# Editing a minibinder against UPF0102 protein DFJ65_1685

The target is UPF0102 protein DFJ65_1685 from Dermacoccaceae, or possibly one domain of it.

Target sequence: MDEEMTRHRRSLGAQGEEIAADYLRSLDWSLLERNWRCNEGELDMIAYDCETGAVVAVEVKTRNTAHFGRPVEHVGQDKIDRVHRLVRRWLYEQGLFAREVRVDLIGIVLVDDAVVDLEHLRDIA

Starting binder: MLTPEERERRQREEDQPLLNVLEPALEAREAGDPAAQGDPGDFEVIRYLYEKGEAGELLTPEERAALFRLADKFAPAVFRYLARRRQ

Folding the sequences together gives this model.
């Protein structure tokens, strides 16, 4: 595939989010929301982890090279805190009960449309 | 010390997220969703609690215990059902 044909495809971030969604489904998690927005920010994904009973905000970081470290190493505490607050707001707006609320990160390295690394960091906040 | 009115308000606030699980649980069962198939007696109680909550009535201590148990028991099915509808 050349660069011109790539312009008609999903962005690197969108590809990573689809890969993350497939990964979470392989764990038998239920995907509740994708690209949710409110006036205070955005969430990449919200899922239900059936093993722990947690509603999880899942943030996805995708790179097209492994050259400069792992994708998840660049997530700051301020972002994590905001994501945690946003998923609780989402639950409030849905009027739903969750035994636990959690924030996870998924880091993906894509090279030539192939997943060369996937890292799932659970409960980062 | 809470007044009677403050205790009732606090109870309603504590119960509402759990009551909100019951409506989609009923919907999933009526739609035939495999995740919501279970003990018919549970769903009779779910319907009763849901209807009582919709009528604005306060739950008794026994009804609150049942509400917590059923909302917790069926939350996985509810979230799975909701995810299927959004896919």
């Amino acid at each position: 595939m050349d660069e011109e044909m790539t312009r008609h495809r999903r962005s690197l971030g969108a590809q990573g989010e689809e890969i993350a969604a497939d990964y979470l489904r392989s764990l038998d998690w239920s995907l509740l929301e994708r690209n949710w927005r409110c006036n205070e920010g955005e969430l990449d994904m919200i899922a239900y982890d059936c093993e722990t009973g947690a509603v999880v905000a899942v943030e996805v970081k995708t790179r097209n090279t492994a050259h400069f470290g792992r994708p998840v190493e660049h997530v700051g505490q301020d972002k994590i805190d905001r994501v945690h607050r946003l998923v609780r707001r989402w639950l409030y707006e849905q009027g739903l009960f969750a035994r636990e609320v959690r924030v996870d990160l998924i880091g993906i390295v894509l090279v030539d449309d192939a997943v060369v690394d996937l890292e799932h960091l659970r409960d980062i906040a | 010390m809470l007044t009677p009115e403050e205790r009732e308000r606090r109870q309603r606030e504590e119960d509402q997220p759990l009551l909100n699980v019951l409506e989609p649980a009923l919907e999933a069962r009526e739609a035939g969703d495999p995740a919501a198939q279970g003990d018919p007696g549970d769903f009779e109680v779910i319907r009763y609690l849901y209807e009582k909550g919709e009528a604005g009535e306060l739950l008794t201590p026994e009804e609150r215990a049942a509400l917590f148990r059923l909302a917790d028991k069926f939350a996985p099915a509810v979230f799975r059902y909701l995810a299927r509808r959004r896919q």

Every structure and outcome here is computed, and none comes from measurement.

## Lysine in place of Leu18

Q: What does lysine do at position 18, in the binder's first helix?

A: Predicted affinity is about the same, so the starting design remains the incumbent, the best so far. Lysine packs against target Phe97 as leucine does, presumably through its hydrocarbon stem. Binder Arg86 loses its hydrogen bond to the backbone of target Leu32.

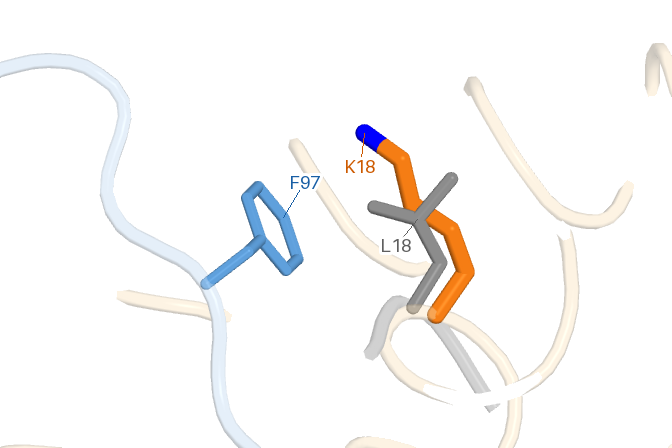
Lysine replacing Leu18 near target Phe97, with the old side chain gray, the new one orange and target residues blue. Only one of the repeated predictions is pictured each time, with dashes for its possible hydrogen bonds; the text goes by what most predictions agree on, which may be fewer bonds.

## Alanine in place of Arg86

Q: What happens when Arg86, in the binder's third helix, becomes alanine?

A: Computed binding holds level. Arginine packs on target Leu32, hydrogen-bonds to its backbone and to Gln94, and forms a salt bridge with Glu33. Alanine only grazes Leu32. Those polar bonds apparently add little, perhaps because water competes for them.

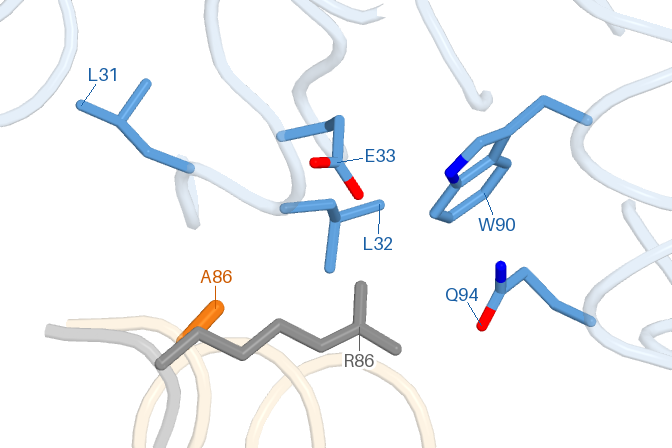
Alanine replacing Arg86, with target Leu32, Glu33 and Gln94.

## Isoleucine in place of Leu18

Q: How does leucine's isomer fare at binder position 18?

A: The mutant ranks about even with the incumbent. Similarly sized and equally nonpolar, isoleucine keeps the contact with target Phe97, although binder Phe79 no longer packs on target Leu96.

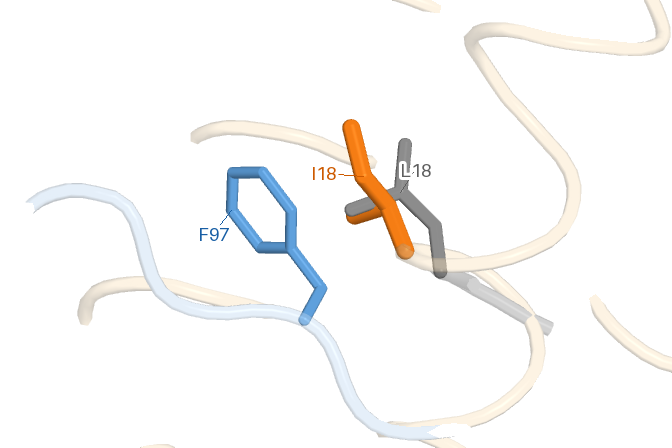
Isoleucine replacing Leu18, with target Phe97.

## Threonine in place of Pro17

Q: What follows from threonine at position 17 of the binder's first helix?

A: Predicted affinity hardly moves. Proline brushes the target's Gly95, Leu96 and Phe97 loop, while threonine brushes only Gly95. Binder Val21 gains packing on Leu96, and binder Asn20 loses its hydrogen bond to the Gly95 backbone.

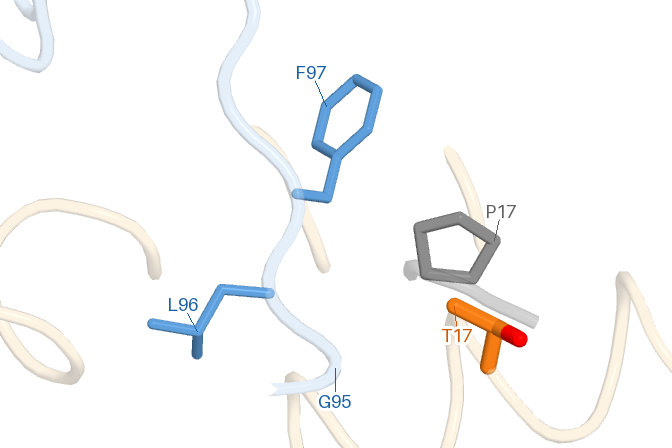
Threonine replacing Pro17, with target Gly95, Leu96 and Phe97.

## Valine in place of Ala71

Q: What does valine do at position 71, in the binder's third helix?

A: Computed binding goes up, and this mutant becomes the incumbent. Alanine has no steady target contact, whereas valine just reaches Phe97. Extra nonpolar surface beside that ring may help, but the contacts explain little: binder Val21 stops packing on Phe97, and binder Phe79 on target Leu96.

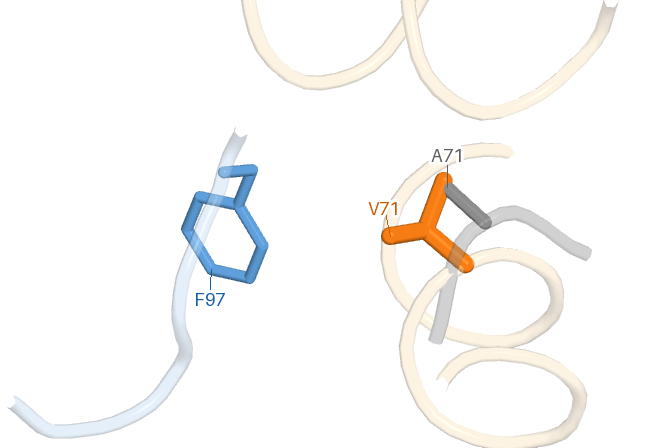
Valine replacing Ala71, with target Phe97.

## Phenylalanine in place of Asn20

Q: How is an aromatic ring received at position 20 of the binder's first helix?

A: The calculation disfavors it. Asparagine lies against target Gly95 and hydrogen-bonds to its backbone, while the mutant has no reliable placement. The Thr17 mutant loses that bond without penalty, so the ring's bulk may be the problem.

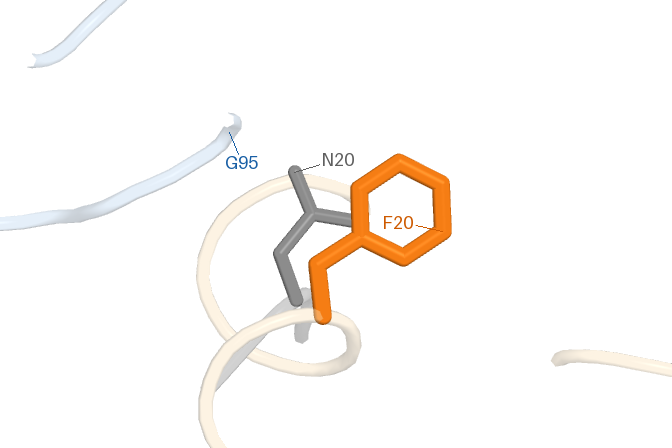
Phenylalanine replacing Asn20, with target Gly95.

## Valine in place of Ala83

Q: What about valine at position 83, in the binder's third helix?

A: Predicted affinity decreases sharply. Alanine rests against Ser30 on a target strand, but with valine no dependable complex emerges. Branching so close to the backbone may crowd the strand or strain the helix.

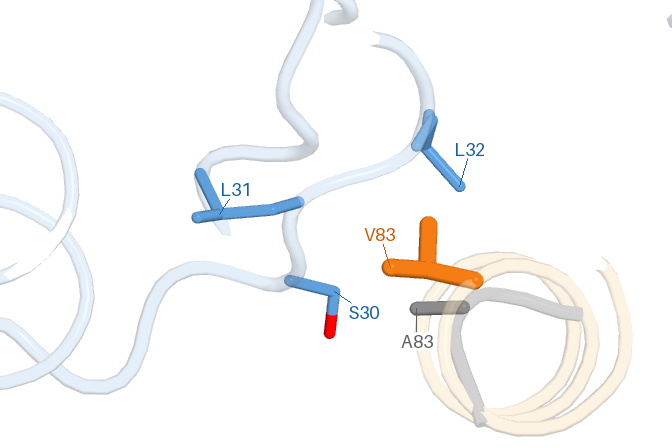
Valine replacing Ala83, laid onto the earlier design's pose, with target Ser30, Leu31 and Leu32.

## Leucine in place of Ala75

Q: What comes of leucine at position 75 of the binder's third helix?

A: The ranking is essentially unchanged. Alanine skims target Tyr48, whereas the longer leucine packs on Phe97. Binder Val21 regains Phe97, while binder Arg86 stops packing on target Leu32. More contact with Phe97 evidently does not guarantee a gain.

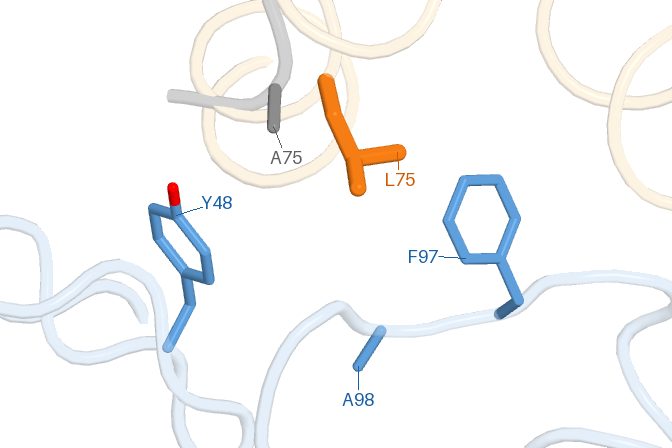
Leucine replacing Ala75, with target Tyr48, Phe97 and Ala98.

## Phenylalanine in place of Arg86

Q: How does binder position 86 respond to phenylalanine?

A: Computed binding goes down. Arginine meets target Leu32, Glu33 and Gln94, whereas the mutant's position is uncertain. Since alanine is tolerated, the likelier cause is a rigid ring fitting this partly polar patch poorly, rather than the missing charge.

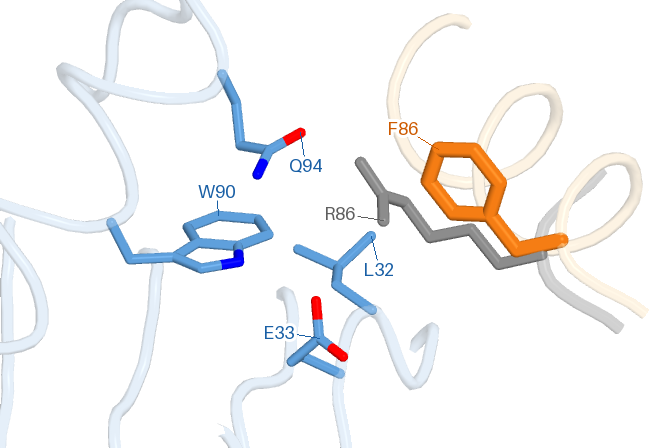
Phenylalanine replacing Arg86, with target Leu32, Glu33, Trp90 and Gln94.

## Histidine in place of Phe79

Q: What does histidine do at position 79, in the binder's third helix?

A: This mutant ranks far worse. Phenylalanine packs on Leu32, Tyr48 and Val55 of the target's strands, and the mutant cannot be placed with confidence. A smaller, polar ring probably makes a poor partner for this hydrophobic surface.

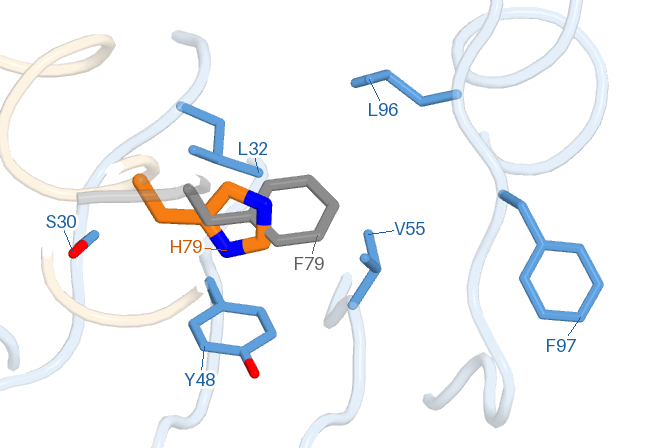
Histidine replacing Phe79, with target Leu32, Tyr48, Val55 and Leu96.

## Valine in place of Pro24

Q: What happens with valine at position 24 of the binder's first helix?

A: The calculation strongly favors it, giving a new incumbent with Val24 and Val71. Proline makes no steady target contact, and valine only brushes Leu96. However, binder Pro17 and Phe79 now pack on target Leu96, and binder Val21 on Phe97. Binder Asn20 and Leu82 give up packing on Gly95 and Leu96, respectively. Restoring a backbone NH may let the helix settle better against the target loop.

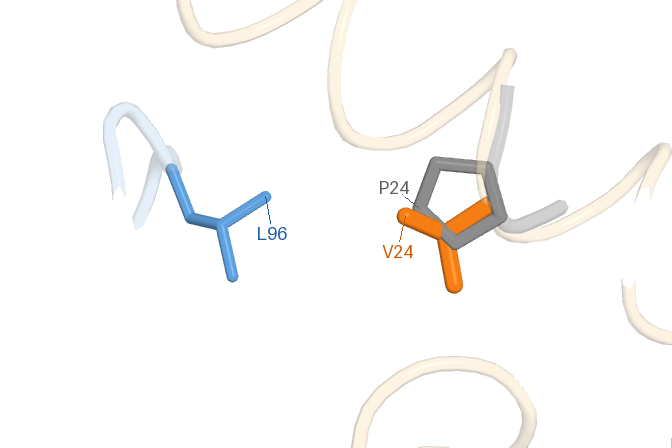
Valine replacing Pro24, with target Leu96.

## Lysine in place of Leu18

Q: What does lysine at binder position 18 do alongside Val24 and Val71?

A: Predicted affinity increases, and Lys18 joins the incumbent. Either side chain packs on target Phe97, but neighboring binder Pro17 now forms a backbone-to-backbone hydrogen bond with Phe97. This edit is neutral in the starting design, so its benefit may depend on how the valines seat the helix.

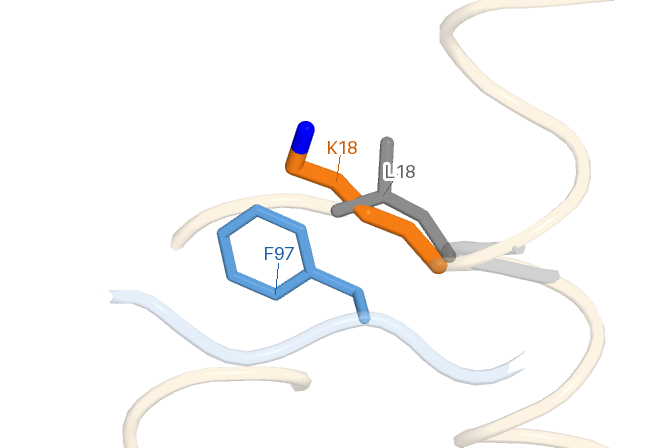
Lysine replacing Leu18, with target Phe97.

## Leucine in place of Phe79

Q: How does leucine fare at binder position 79?

A: Computed binding goes down steeply. Phenylalanine spans target Leu32, Tyr48, Val55 and Leu96. The mutant docks differently, with leucine keeping Tyr48 and Leu96 and making a backbone hydrogen bond to the Phe97 backbone. Taken with histidine, this suggests the site needs both breadth and hydrophobicity.

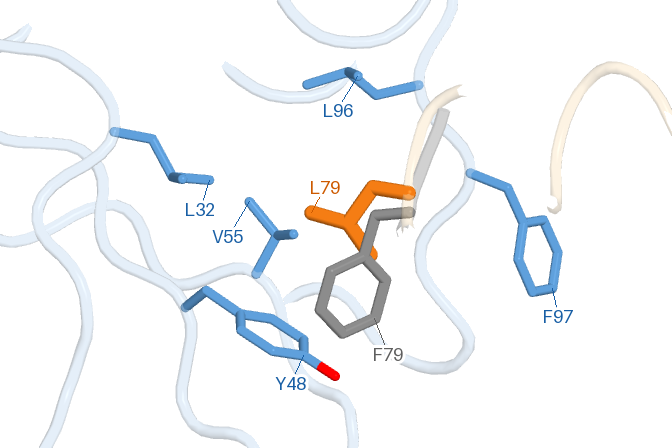
Leucine replacing Phe79, with the old binder laid onto the new pose, beside target Leu32, Tyr48, Val55 and Leu96.

## Glutamate in place of Ala83

Q: What is the effect of glutamate at binder position 83?

A: The calculation is indifferent, and the incumbent stays. Glutamate keeps alanine's contact with target Ser30, packs on Leu31 and hydrogen-bonds to its backbone. Binder Arg80 adds packing on Ser30 and hydrogen bonds to the backbone of target Asp28 and Trp29. Tolerance of this longer residue suggests that valine's trouble is its early branching.

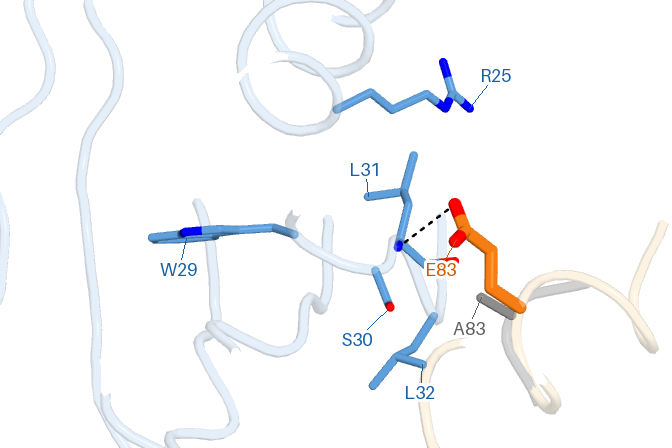
Glutamate replacing Ala83, with target Trp29, Ser30 and Leu31.

## Glutamate in place of Ala75

Q: And glutamate at binder position 75?

A: Predicted affinity stays much the same. Where alanine skims target Tyr48, glutamate packs on Tyr48 and Ala98 and hydrogen-bonds to Tyr48 and the Arg99 backbone. Binder Phe79 gains target Ala98, while binder Val21 loses target Leu96. The new bonds may merely repay the cost of drawing a charge out of water.

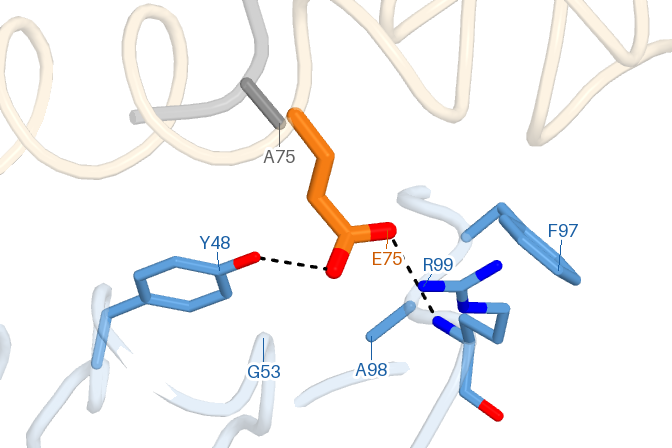
Glutamate replacing Ala75, with target Tyr48, Ala98 and Arg99.

## Proline in place of Lys18

Q: What does proline do at binder position 18?

A: The mutant is heavily disfavored by the calculation. Proline still packs on target Phe97, but binder Pro17 loses its backbone bond to Phe97 and its packing on Leu96 and Phe97. Binder Glu13 now meets target Tyr92, and binder Asn20 gains hydrogen bonds to the Gln94 and Gly95 backbone. Consecutive prolines probably distort the helix.

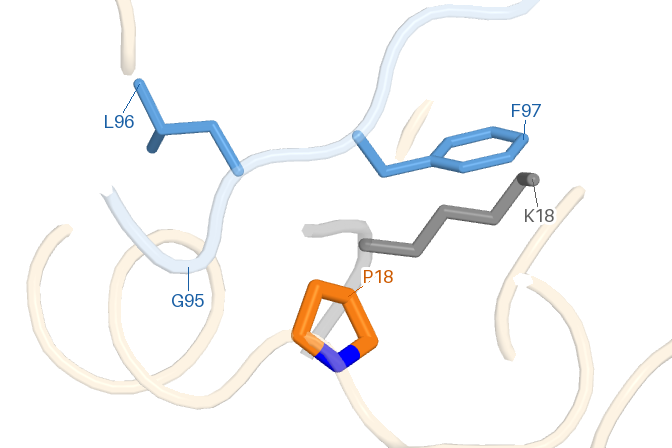
Proline replacing Lys18, with the old binder laid onto the new pose, beside target Gly95, Leu96 and Phe97.

## Threonine in place of Lys18

Q: How does threonine compare at the same binder position?

A: It ranks worse. Like lysine, threonine packs on target Phe97, and binder Phe68 now does too, but binder Val21 and Phe79 both lose target Leu96. A short, polar side chain may seat the helix less well than a longer hydrocarbon stem.

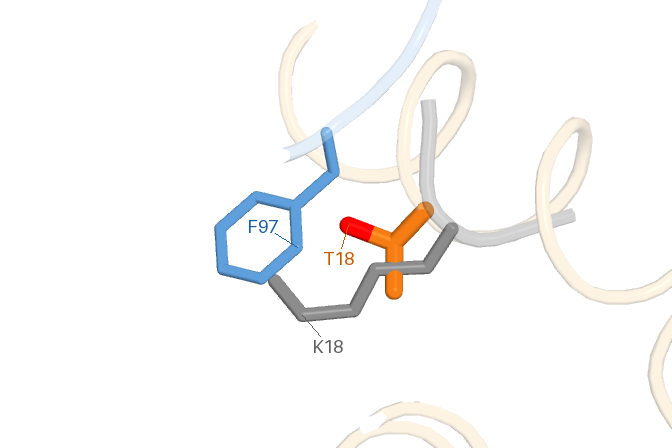
Threonine replacing Lys18, with target Phe97.

## The resulting design

The overall best carries Lys18, Val24 and Val71. It ranks far better than the start, and its interface is predicted with confidence.

Final binder: MLTPEERERRQREEDQPKLNVLEVALEAREAGDPAAQGDPGDFEVIRYLYEKGEAGELLTPEERAALFRLVDKFAPAVFRYLARRRQ

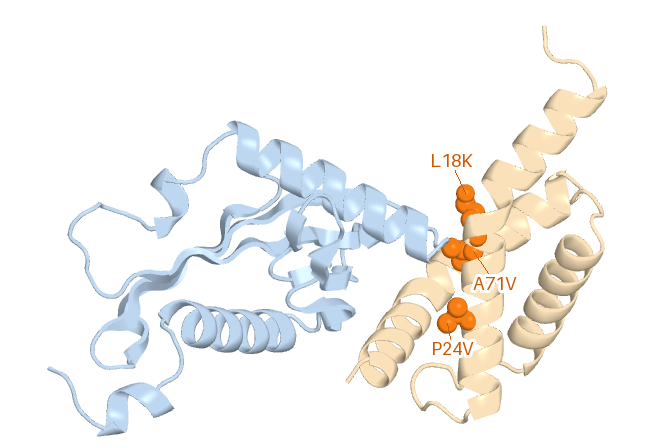
The final complex, with the target pale blue, the binder pale orange and side chains that differ from the start as orange spheres.

## What the target wants

The predictions favor a binder that covers the target's hydrophobic strand surface and the adjoining loop. Binder Phe79 supplies a broad, nonpolar ring against target Leu32, Tyr48, Val55 and Leu96, with binder Pro76 also on Tyr48. Binder Pro17, Lys18, Val21 and Val71 gather around target Phe97, while binder Asn20 hydrogen-bonds to the target's Gly95 backbone. Valine is preferred to proline at binder position 24 and to alanine at 71. With both valines present, lysine is the best residue tried at 18.

Binder position 75 accepts alanine, leucine or glutamate, 83 accepts alanine or glutamate, and 86 accepts arginine or alanine. Extra hydrogen bonds from 75 or 83 bring no computed gain. The predictions argue against histidine or leucine at 79, valine at 83, phenylalanine at 20 or 86, and proline or threonine at 18.